# Design review: a helical minibinder for a bacterial hemoglobin

The surface covered by the binder on this hemoglobin from Gammaproteobacteria was formed by several helices and the loops beside them. The helices presented a tryptophan, prolines and leucines among a few charged residues, while the loops contributed glycines, serines and a glutamine.

Target sequence: MGKYESPYLALGSDGIKALVDHFYDLMDNAPKYKALREMHAVDLSSVRGKLTDYLIGWMGGPQIYLEKYGSVCMTGPHESFRIGTKERDLWVACMYESMESMDVDDEVQLMLRKPLARLADAVRNTH

Starting design, a minibinder of 65 residues: NPNSPAARARRRAIRAEIARLHREIQRKFKQLQKAQGDGDAVLAQRLYDEIKAAMMRIFLLVQEL

All structures and binding effects described here were computed, and only experiments could confirm them. Each variant was made from the current lead, the best design up to that point, and compared with it.

## 1. V62F

V62F, in the binder's second helix, was predicted to improve binding greatly. The starting design could not be placed reliably on the target, whereas the variant settled with F62 against target W58, P115, R118 and L119. The ring probably filled a largely nonpolar patch that valine was too short to span. This variant became the current lead.

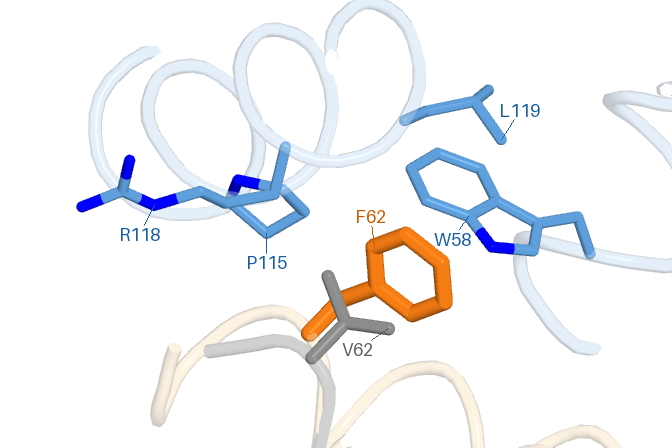
V62F, with the old side chain in gray, the new one in orange, and target W58, P115, R118 and L119 in blue. In every panel, a dashed line is a polar contact in that particular model; the description keeps to bonds found in a majority of the models.

## 2. K52S

K52S, also in the second helix, gave a much poorer predicted binder. Lysine had brushed target loop residues G60, G61 and Q63, and serine kept only a marginal contact with the last. Reach may have mattered, although such faint contacts hardly explained so large a loss.

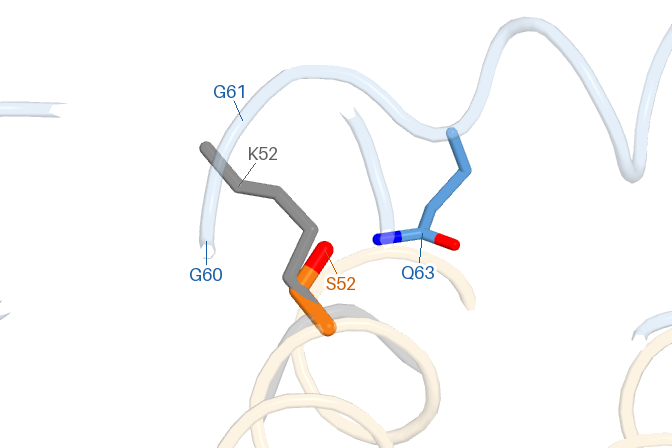
K52S beside target G60, G61 and Q63.

## 3. F59Y

Adding a hydroxyl through F59Y, in the second helix, was predicted to impair binding severely. Tyrosine retained the phenylalanine's contacts with target P7, W58, L112 and P115 and added a hydrogen bond to the target M111 backbone, while binder I25 reached target L66. These gains did not explain the result; possibly burying a polar group cost more than the bond repaid.

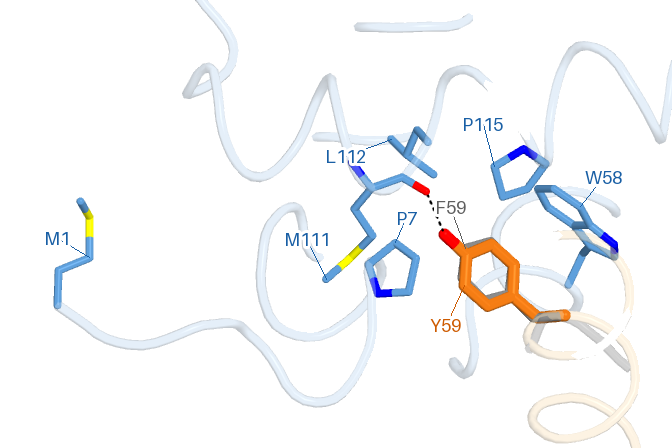
F59Y among target P7, W58, M111, L112 and P115.

## 4. I25V and F62R

Together, I25V in the first helix and F62R made a far poorer predicted binder. I25 had rested on target V72, and F62 on the patch around target W58 and L119, but the variant had no dependable placement. A charge on that patch was a plausible cause, though the shortening at position 25 could not be excluded.

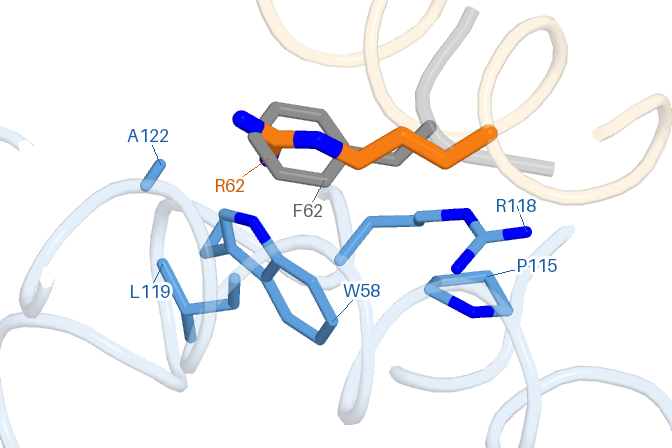
F62R with target W58, P115, R118, L119 and A122.

## 5. I51H

I51H was predicted to impair binding sharply. From the second helix, isoleucine had lain against target Q63 and L66; with histidine, no convincing complex formed. A flat, polar ring was probably a poor substitute for a branched hydrocarbon next to the target leucine.

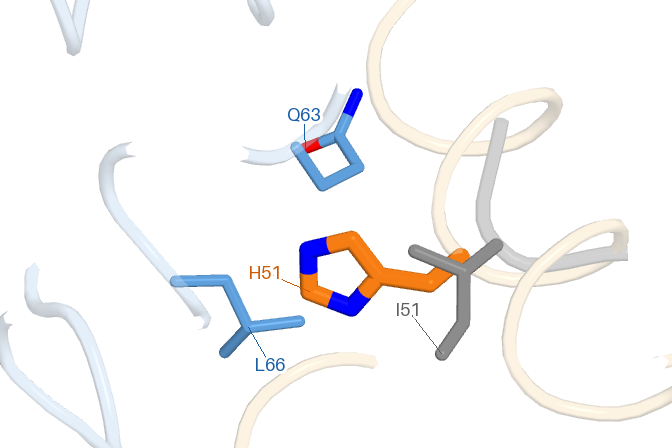
I51H next to target Q63 and L66.

## 6. K52H

The K52H variant was a poorer predicted binder. Histidine replaced lysine's light contacts on the target loop with a hydrogen bond to the G60 backbone. However, binder Y48 and I51 both lost their hold on target Q63, including a hydrogen bond from Y48, and these losses may have outweighed the gain.

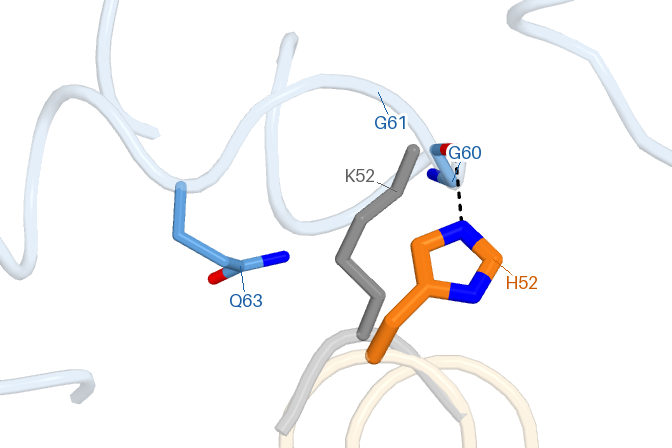
K52H alongside target G60, G61 and Q63.

## 7. M56F

M56F, in the second helix, was predicted to improve binding. Methionine had met only target S6, while phenylalanine also covered P7, M59 and G60, suggesting that a broad ring bridged this area better. Binder K52 and M55 gained packing against target G61 and Y54, respectively, although the backbone of binder Q63 lost a hydrogen bond to target K114. The mutation joined V62F in the current lead.

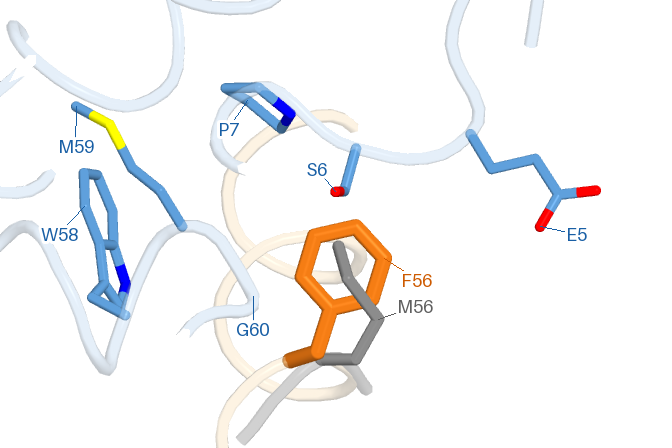
M56F with target S6, P7, M59 and G60.

## 8. Y48T and F56Q

Pairing Y48T with F56Q, both in the second helix, produced a much poorer predicted binder. Y48 had leaned on target Q63 and hydrogen-bonded to its backbone, but threonine made no lasting contact. Q56 only grazed target E5, giving up the ring's packing, and binder I51, K52 and M55 also lost contacts. Either mutation could have driven the decline.

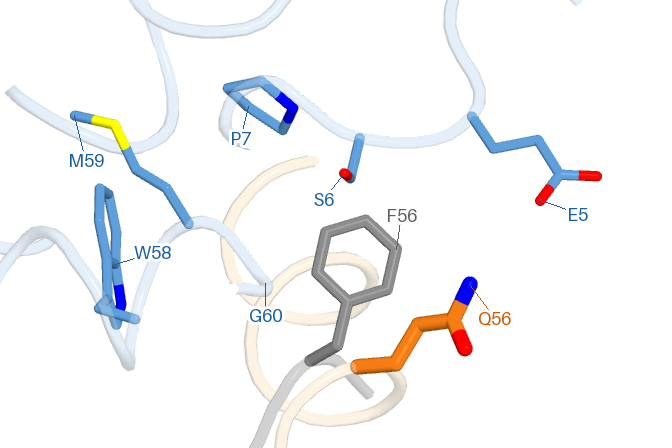
F56Q near target E5, S6, P7, M59 and G60.

## 9. M55N and Q63A

The second-helix mutations M55N and Q63A together yielded a better predicted binder. M55 had contacted target Y54, W58, Q63 and V72; asparagine kept V72 and formed hydrogen bonds to target Q63 and the G57 backbone. Binder A63 still touched target P115 but lacked the glutamine's bond to the target M111 backbone.

Elsewhere, binder I25 and K52 gained contacts, while H22, Q26 and F29 lost some. The bonds from N55 offered a plausible explanation, but neither mutation was made alone. Both were carried into the current lead.

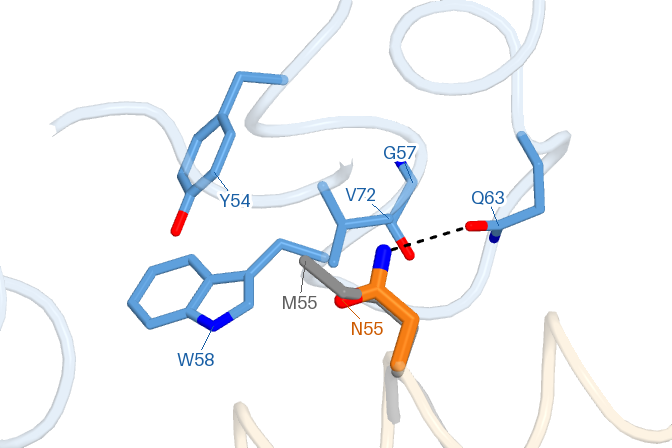
M55N among target Y54, G57, W58, Q63 and V72.

## 10. F29Q and F56R

F29Q, in the first helix, combined with F56R was predicted to impair binding heavily. F29 had covered target L66, and F56 had spanned target M1, S6, P7, M59 and G60. With both rings replaced by polar side chains, the binder's position became uncertain, presumably through lost nonpolar packing at one or both sites.

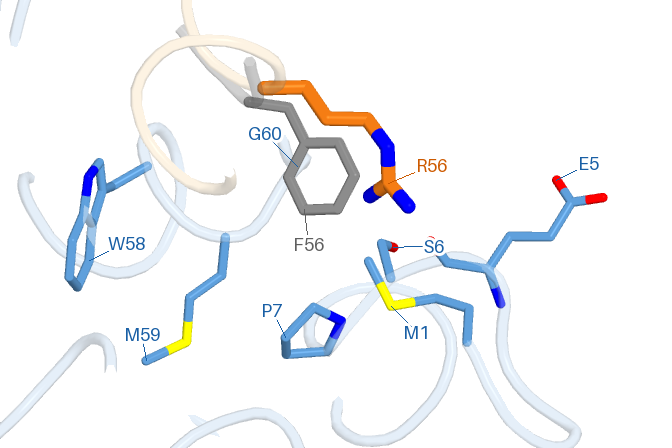
F56R, with the variant laid onto the earlier design's pose, beside target M1, S6, P7, M59 and G60.

## 11. N55L

N55L made a poorer predicted binder. Leucine fitted against target G57, W58 and V72 but could not supply asparagine's hydrogen bonds. Binder I25 also lost target L66, and binder F59 lost target M59. Because leucine and asparagine are similar in size, the result suggested that the amide's polar contacts were useful here.

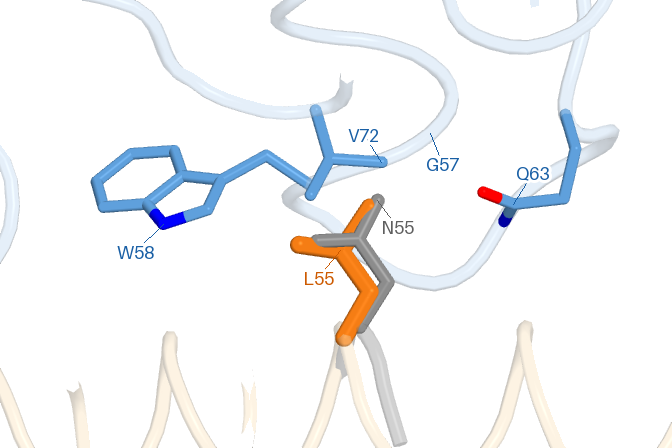
N55L with target G57, W58, Q63 and V72.

## 12. K52Y

With K52Y, the design was a far poorer predicted binder. In the current lead, lysine lay along target G61 and Q63, whereas the tyrosine variant found no reliable binding arrangement. A rigid ring may have been unable to follow this loop as a long, flexible chain could.

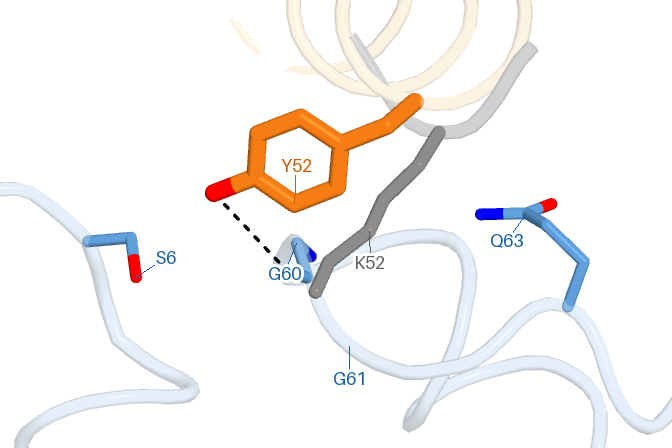
K52Y near target S6, G60, G61 and Q63.

## 13. F29L

F29L was predicted to impair binding. Leucine preserved the contact with target L66 and added target G70, but binder I51 came away from target Q63. The larger phenylalanine may have supported the neighboring packing better, although the contacts left the cause unclear.

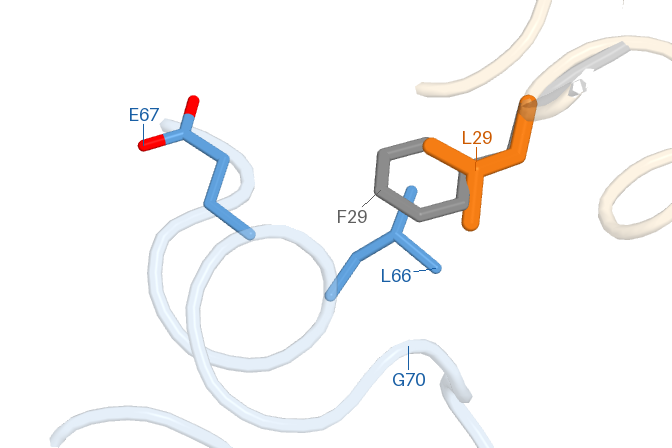
F29L beside target L66, E67 and G70.

## 14. F56Q and F59Y

Combining F56Q and F59Y gave a much poorer predicted binder. The two phenylalanines had covered adjoining surfaces, sharing target P7 and M59, and without them no well-defined complex emerged. F59Y had already been damaging alone, so this pair did not reveal the share due to F56Q.

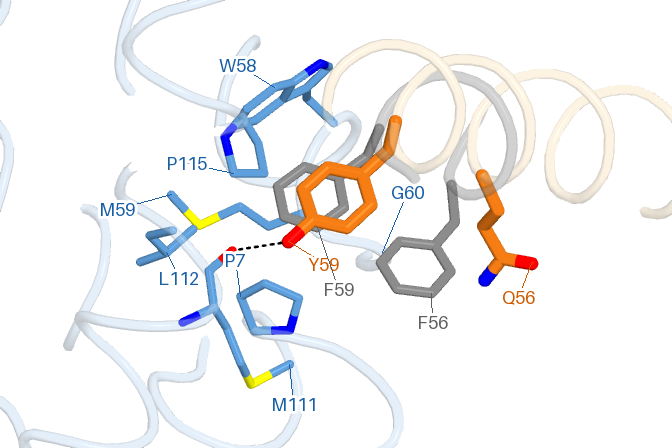
F59Y and F56Q with target P7, W58, M59, G60, L112 and P115.

## 15. F56Q

On its own, F56Q was predicted to impair binding greatly. Glutamine held no persistent contact where the ring had joined the target's N-terminal segment to its M59 and G60. Binder K52 also left target G61 and Q63, and N55 lost its bond to target G57, although H22 gained target V72. The ring therefore appeared to steady its neighbors as well as provide its own packing.

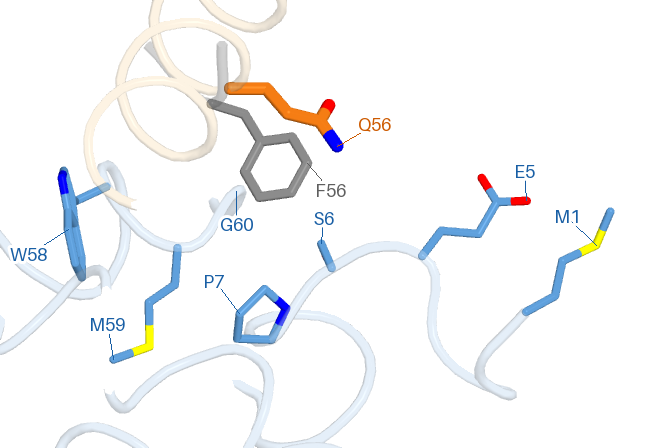
F56Q alongside target M1, S6, P7, M59 and G60.

## 16. L60V

L60V, in the second helix, was predicted to leave binding essentially unchanged. Leucine had touched only target M1, and the shorter valine had no consistent partner, suggesting that this contact contributed little. The current lead kept L60.

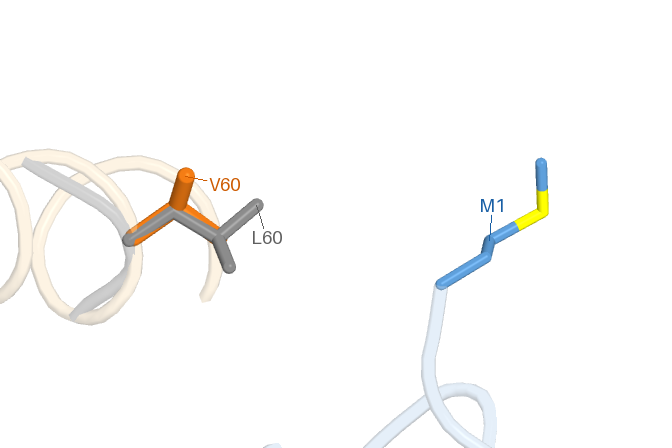
L60V next to target M1.

## 17. K52M and I58F

K52M with I58F, both in the second helix, was predicted to impair binding strongly. The binder adopted a different pose: position 52 moved from target G61 and Q63 to W58 and P115, and position 58, formerly just skimming target W58, met Y65, L66 and G70. The new nonpolar groups may have encouraged an inferior arrangement, but their separate effects were unresolved.

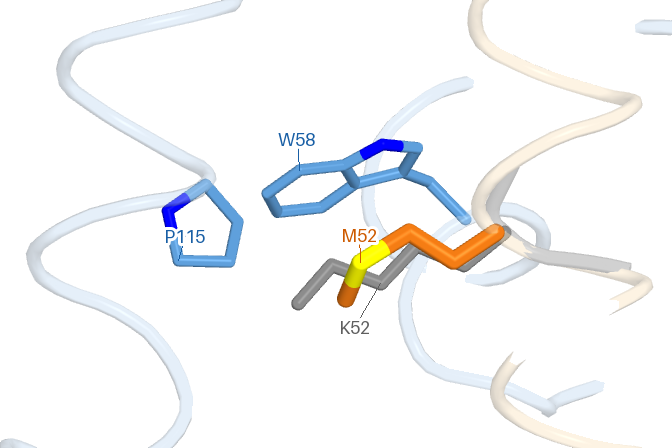
K52M, with the old binder laid onto the new pose, beside target W58 and P115.

## The final design

Variant 9 was the best overall and a far better predicted binder than the start, with a confidently modelled interface. It carried M55N, M56F, V62F and Q63A.

Final sequence: NPNSPAARARRRAIRAEIARLHREIQRKFKQLQKAQGDGDAVLAQRLYDEIKAANFRIFLLFAEL

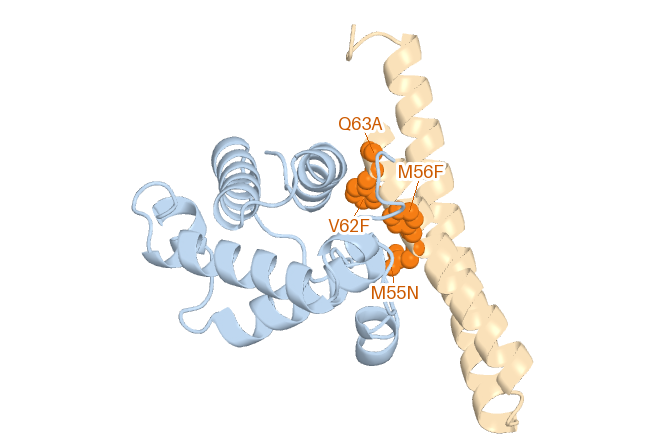
The final complex, with the target in pale blue, the binder in pale orange and the side chains that differ from the start as orange spheres.

## What the target wanted from a binder

The predictions favored a row of phenylalanines along the binder's second helix: F56 over target P7 and M59, F59 against W58 and L112, and F62 against P115 and L119. Beside them, they preferred a small hydrogen-bonding amide to leucine at binder position 55, and the long, flexible K52 to every replacement tried.

Binder Y48 and the aliphatic I51 held target Q63, while nonpolar I25 and F29 from the first helix covered target L66. Phenylalanine was favored over leucine at position 29; the evidence for Y48 and I25 was weaker, since each was changed only in a pair. Binder position 60 tolerated a smaller side chain.

The predictions argued against polar or charged groups in the phenylalanine row, even a single hydroxyl at position 59, and against histidine at position 51. They favored preserving the surrounding packing over adding an isolated hydrogen bond.